An aspartate stood out on the helical surface of the urease accessory protein UreF from Cereibacter sphaeroides. It lay at one end of a largely apolar strip of alanines and leucines, and the starting design, a two-helix minibinder of 63 residues, gathered its C-terminal side chains around it. All the interfaces described here were generated by modelling, and the effects on binding were predicted from them rather than measured.

Target sequence: MSAALLSLVQWLSPAFPTGAFAYSHGLEWAISEGEVRDAASARRWIADVLAFGAGRTDAILLAHALRGHDPEALADLARALAPSAERLRETEEQGAAFAATVAALTGRDLPPRPLPVALGQAAAPLGLPVAEVLALMLHAFAANLVSAAVRFVPLGQTEGQAALAALHPLIEEIAAESAEAPLDAIGSAALRGDLAAMRHETQEVRIFKT

Starting binder: SELERRLAEVDERSEYWRERFAAVYRFWKSGGQSEEVLEELERLRRLIQDAIAEKYELYRELQ

Structure prediction before any mutation:
């Protein structure tokens, strides 16, 4: 097992001080409104955020940051994509906390940037395959939302783990597709994908939820 | 600053379109699944995308 992989696992862990666990991407609201009320509805809701919302958006930004694309341009794009001042503040604060912690651990100069950009800049020297970094980030993202569902629906602990395991194929698919996606596809592809999914009446749209 | 004012104006329009999108989408999900509703969602999507592009250019001007 490489030291690079251990670093990434550490950085993505719930214990890493980014404050990410405090953010549910609208899941708490969906629970309070009765939209999410069991494991099946929680899994479907989380899947939509991964495939059509913040999960996919952050994965594409992360992929480009890992490849060393201009971090200032990526940061500006991340800011433009934020659906509200509150969501912008969240990604900026999480990214700043992440960068400060990694800088303290490594002695590197890591400026504060929105979280997916900060993560990619920090992780680029690790030399890990891009799709694998994305999959691990998406897994951490999904795990945080499952943890919120376990607490607030509520779900049983095993029931929550079953929901997370059921998301693994989707996480792998999104990671593979996002690893090769161009930047101009983020806003357009996510929104275009949402409209295509809406013609299949069994899917829900999570884009632009705040 | 002037740039901050322009960002605020874009955000105001964008927030309006996003709220409208959410309302029309909830109508779609509740069974109002017509071509007219889908066309309105596509129109709102384009307006939101234009706002994102404008914000990006404004942030790039800060650099």
């Amino acid at each position: 097992m490489s030291a690079a992989l251990l670093s990434l696992v550490q950085w993505l862990s719930p214990a890493f001080p980014t404050g990410a666990f405090a953010y549910s991407h609208g899941l708490e609201w969906a629970i309070s409104e009765g939209e999410v009320r069991d494991a099946a509805s929680a899994r479907r809701w989380i899947a939509d955020v991964l495939a059509f919302g913040a999960g996919r958006t952050d994965a594409i930004l992360l992929a480009h940051a890992l490849r060393g694309h201009d971090p200032e341009a990526l940061a500006d794009l991340a800011r433009a994509l934020a659906p509200s001042a509150e969501r912008l503040r969240e990604t900026e604060e999480q990214g700043a906390a992440f960068a400060a912690t990694v800088a303290a651990l490594t002695g590197r100069d890591l400026p504060p940037r929105p979280l997916p950009v900060a993560l990619g800049q920090a992780a680029a020297p690790l030399g890990l395959p891009v799709a694998e970094v994305l999959a691990l980030m998406l897994h951490a993202f999904a795990a945080n939302l499952v943890s919120a569902a376990v607490r607030f629906v509520p779900l049983g602990q095993t029931e929550g783990q079953a929901a997370l395991a059921a998301l693994h194929p989707l996480i792998e698919e999104i990671a593979a597709e996002s690893a090769e996606a161009p930047l101009d596809a983020i806003g357009s592809a996510a929104l275009r994908g949402d409209l295509a999914a809406m013609r299949h009446e069994t899917q829900e749209v999570r884009i632009f939820k705040t | 600053s002037e740039l901050e004012r322009r960002l605020a104006e874009v955000d105001e329009r964008s927030e309006y379109w996003r709220e409208r999108f959410a309302a029309v989408y909830r109508f779609w999900k509740s069974g109002g699944q017509s071509e007219e509703v889908l066309e309105e969602l596509e129109r709102l999507r384009r307006l939101i995308q234009d706002a994102i592009a404008e914000k990006y250019e404004l942030y790039r001007e800060l650099q």

Each candidate carried a single replacement in the binder and was compared with the incumbent, the best design up to that point.

The I48V candidate came out level with the starting design in the prediction. Ile48, on helix 2, had no consistent partner, whereas the shorter valine met target Leu191 in a shifted pose. The new contact brought no evident benefit, and isoleucine stayed.

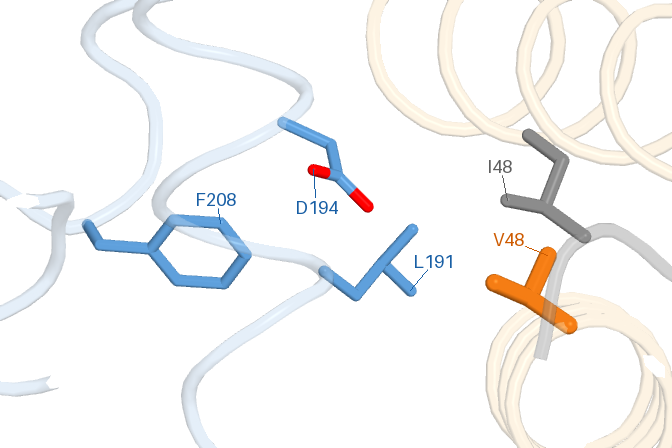
I48V, with the old side chain in gray, the new one in orange, and target Leu191, Asp194 and Phe208 in blue. In every panel, a dashed line is a polar contact in that particular model; the text follows the consensus of the predictions, so the two can differ.

With Q63R, the binder was predicted to bind far more tightly. The C-terminal glutamine had hydrogen-bonded to target Asp76, the prominent aspartate; arginine formed a salt bridge with it and also lay against target Glu72. Binder Arg60 gave up its own bridge to Asp76 and its contact with target Ala73, so position 63 was perhaps the better place from which to offer this acidic patch a positive charge. The candidate became the incumbent.

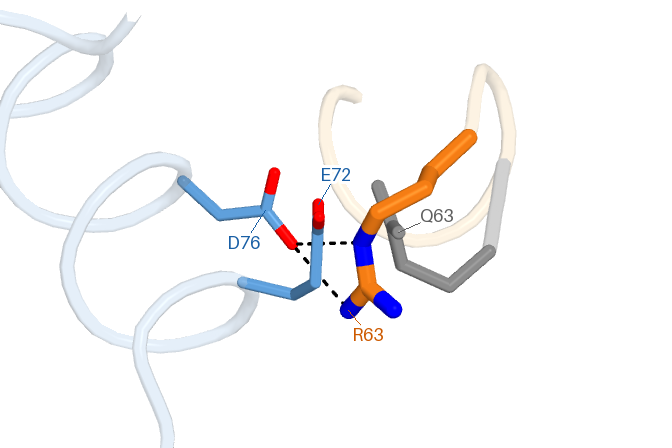
Q63R beside target Glu72 and Asp76.

L38D, on helix 2, was predicted to be tolerated, without gain. Leucine had rested against target Arg199, but aspartate found no lasting partner despite its complementary charge. The pose moved, and binder Glu35 lost its salt bridge to Arg199. The contacts did not explain why these losses cost so little. Leu38 was retained.

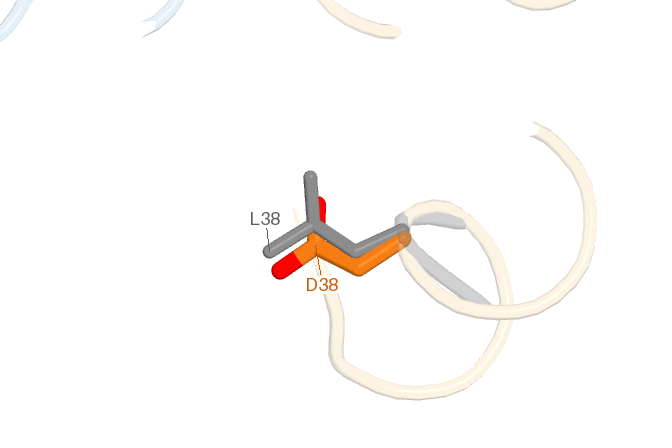
L38D, with the old binder superimposed on the new pose and no target residue near enough to draw.

The E15T candidate was expected to be a weaker binder. Glu15, on helix 1, had leaned on Ser84 in a target loop. Threonine instead hydrogen-bonded to the backbone of neighbouring Pro83, while binder Phe21 gained contact with target Leu191. These additions apparently failed to make up for the reach or charge of glutamate, which was kept.

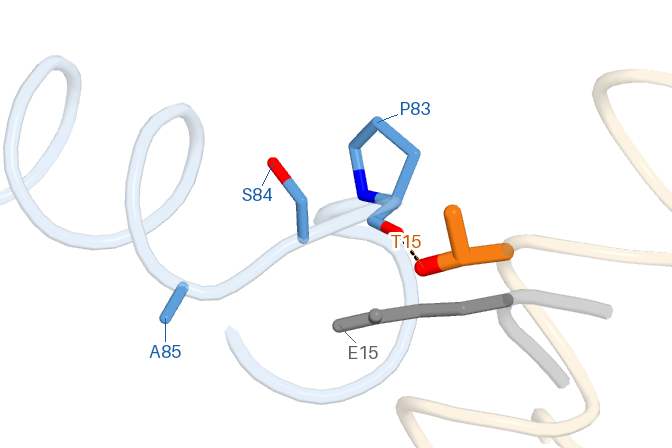
E15T beside target Pro83, Ser84 and Ala85.

R18N came out ahead in the prediction. Both side chains, one turn further along helix 1, sat against target Pro83, and binder Phe21 again picked up target Leu191. Since that contact had also accompanied E15T, it was unlikely to be the whole explanation. A compact, neutral amide may have covered the proline at less cost than a flexible, charged arginine. Asn18 was carried forward.

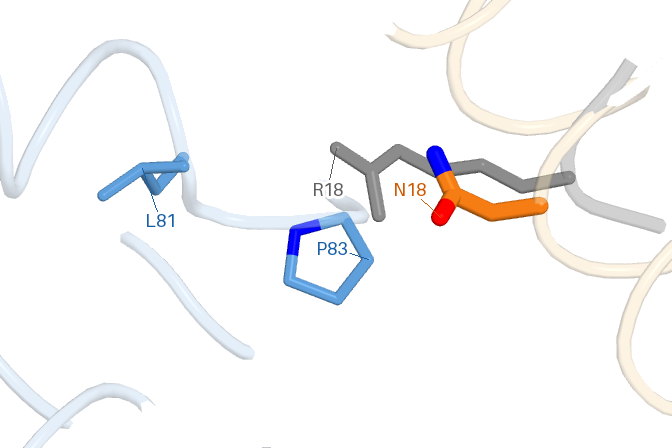
R18N beside target Leu81 and Pro83.

K55L, on helix 2, was predicted to be severely damaging. Lysine had lain against target Ala80 and donated hydrogen bonds to the backbone of Ala80 and Ala82, where a helix gave way to a loop. With leucine, the binder could not be placed reliably, leaving its contacts unknown. Exposed carbonyls at the end of a helix suit an ammonium group, and removing that group probably released an anchor. Lys55 remained.

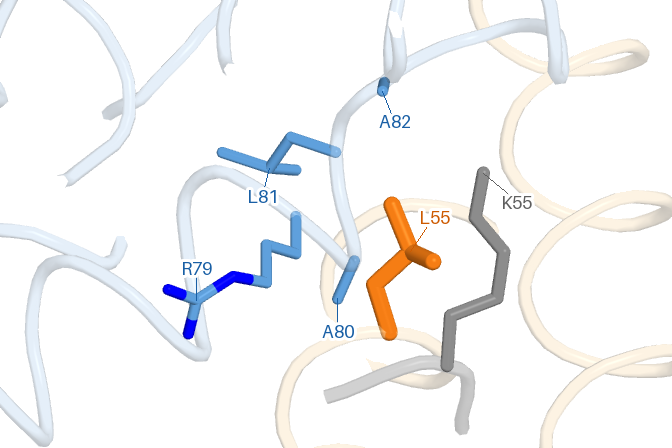
K55L with target Arg79, Ala80, Leu81 and Ala82.

The R45S candidate was expected to be a stronger binder. Arg45, on helix 2, had stretched across target Leu191 and Leu195. Serine kept only the Leu191 contact, and binder Leu41 parted from target Met198. Because the interface lost contacts, the advantage may have come from removing a positive charge from an apolar patch bordered by target Arg192. Ser45 joined the incumbent.

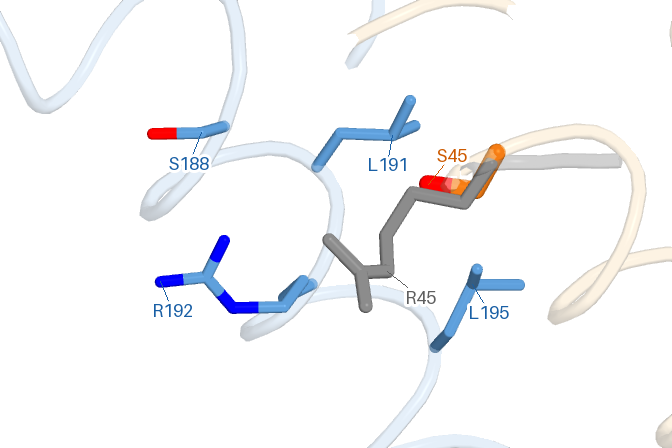
R45S facing target Ser188, Leu191, Arg192 and Leu195.

E61A left the prediction essentially unchanged. Neither glutamate nor alanine engaged the target from this position near the end of helix 2. Elsewhere, a contact between binder Arg26 and target Glu35 disappeared without apparent cost. The replacement was not adopted.

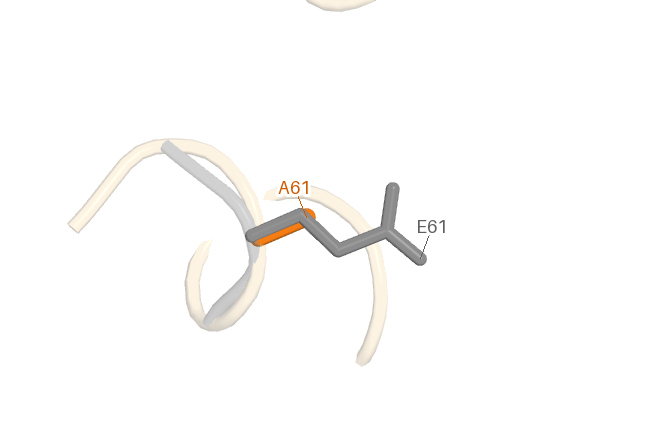
E61A, with no target residue close enough to be shown.

With I52F, the design was predicted to bind much more weakly. Isoleucine, on helix 2, had nestled against target Ala80 and Leu81. Phenylalanine touched these and also target Leu77 and Gly187, while binder Arg26 lost target Glu35. Wider contact need not mean better fit: the rigid ring was probably too bulky for the space between the helices. Ile52 stayed.

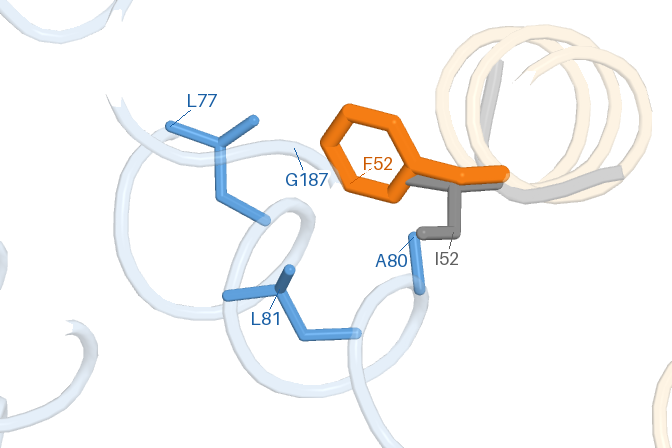
I52F among target Leu77, Ala80, Leu81 and Gly187.

Y56E came out even with the incumbent in the prediction. Glutamate lay against target Asp76 and Leu77 as tyrosine had, suggesting that this helix 2 position did not require a ring. Binder Tyr25 gained a hydrogen bond to target Asp194, and binder Arg60 lost touch with Asp76, changes that may have offset each other. Tyrosine was kept.

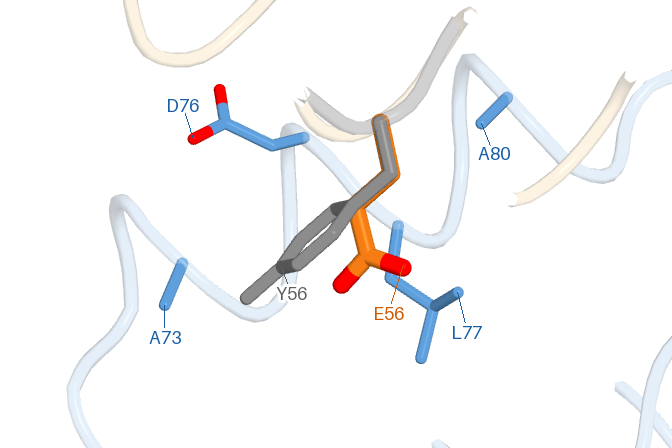
Y56E beside target Ala73, Asp76, Leu77 and Ala80.

W28F, on helix 1, was predicted to be neutral. Phenylalanine covered target Met198 as tryptophan had. Methionine pairs readily with aromatic rings, and the smaller ring seemed sufficient, but the incumbent stood.

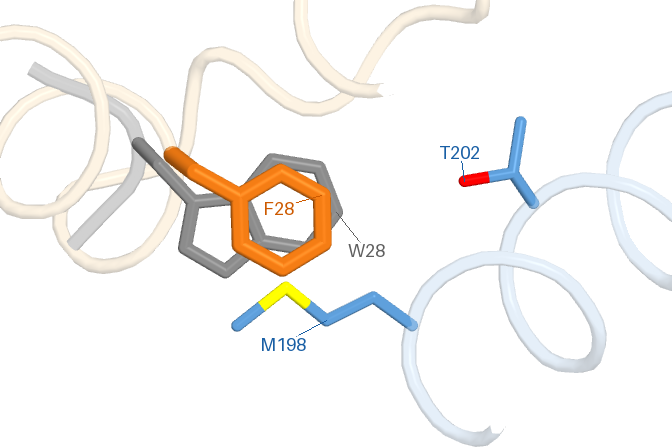
W28F beside target Met198 and Thr202.

The D11K replacement was predicted to be advantageous. Asp11, on helix 1, had made no regular contact, and lysine only grazed target Leu88. Further along that helix, Lys29 formed a salt bridge with target Glu35 as binder Arg26 withdrew from it. So faint a local contact hardly explained the gain, which may have reflected the distant bridge or the altered overall charge. This candidate became the incumbent.

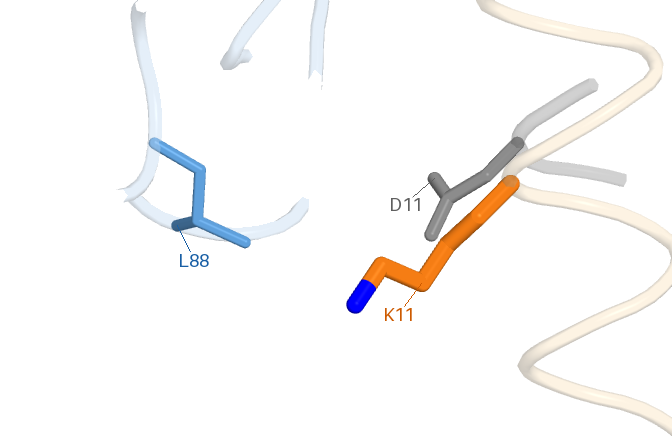
D11K near target Leu88.

Y59L came out behind in the prediction. Late in helix 2, both residues contacted target Asp76, Arg79 and Ala80, so the identity of the partners did not account for the difference. The broad tyrosine ring plausibly covered this partly charged surface better than a branched aliphatic group, and it was retained.

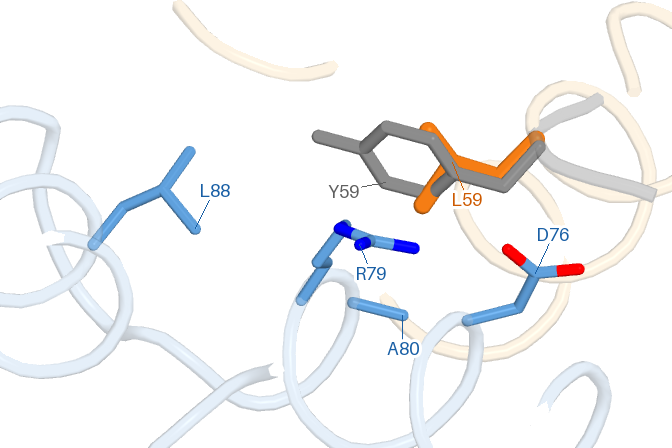
Y59L with target Asp76, Arg79, Ala80 and Leu88.

The W28Y candidate was expected to bind about as well as the incumbent. Tyrosine preserved the contact with target Met198 and added a hydrogen bond to its backbone, which may merely have replaced one to water. All three aromatic residues thus appeared interchangeable here, and Trp28 stayed.

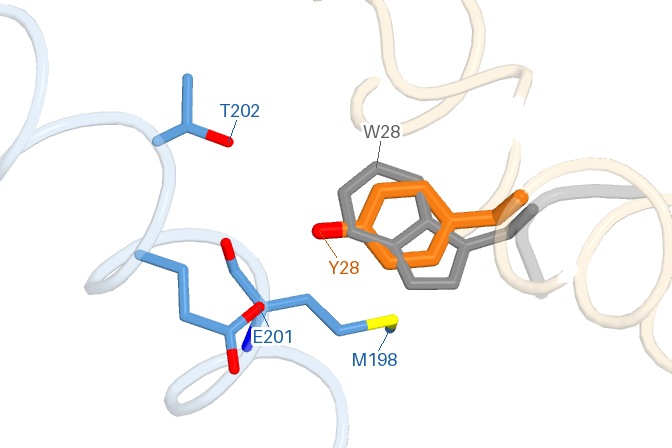
W28Y beside target Met198, Glu201 and Thr202.

S45F made no appreciable difference to predicted binding. Serine had only brushed target Leu191 and Leu195, whereas phenylalanine spread over both and reached target Ser188 and Arg192; binder Glu42 lost its contact with Leu195. With a small and a large neutral residue faring alike, the earlier drawback of arginine seemed more a matter of charge than of size. Serine was kept.

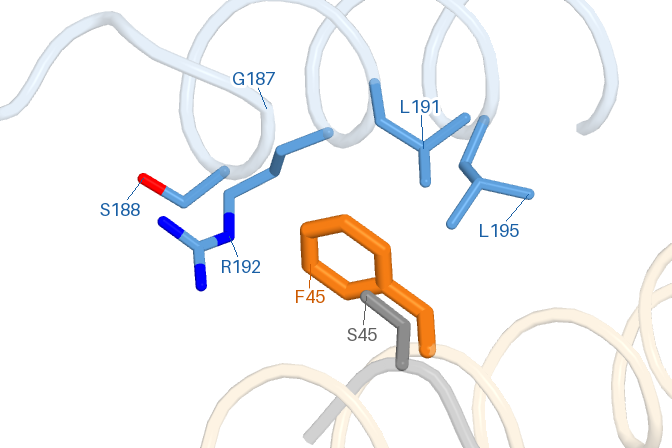
S45F facing target Gly187, Ser188, Leu191, Arg192 and Leu195.

The best design overall combined D11K, R18N, R45S and Q63R. It was predicted to bind far more tightly than the starting design, and its interface was modelled with confidence.

Final binder: SELERRLAEVKERSEYWNERFAAVYRFWKSGGQSEEVLEELERLSRLIQDAIAEKYELYRELR

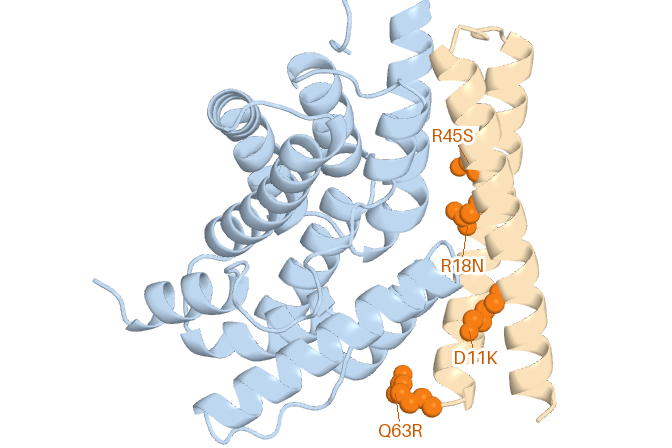
The final complex, with the target in pale blue, the binder in pale orange and the side chains that differ from the start as orange spheres.

The predictions favored a binder anchored by the end of helix 2 and the terminus beyond it. There, Arg63 paired with target Asp76, Lys55 hydrogen-bonded to the backbone of target Ala80 and Ala82, Ile52 fitted against target Ala80 and Leu81, and the ring of Tyr59 covered target Asp76, Arg79 and Ala80. On helix 1, glutamate at 15 and asparagine at 18 suited the target loop at Pro83 and Ser84, lysine was preferred to aspartate at 11, and any of the aromatic residues tried at 28 served against target Met198. Position 45 did best uncharged, while binder Glu35 and Glu42 met target Arg199 with salt bridges, although the first appeared dispensable.

The predictions argued against a bulky ring at 52, leucine at 55 or 59, threonine at 15, and arginine at 18 or 45. Well-placed charge and close fit appeared to matter more to this surface than additional contacts.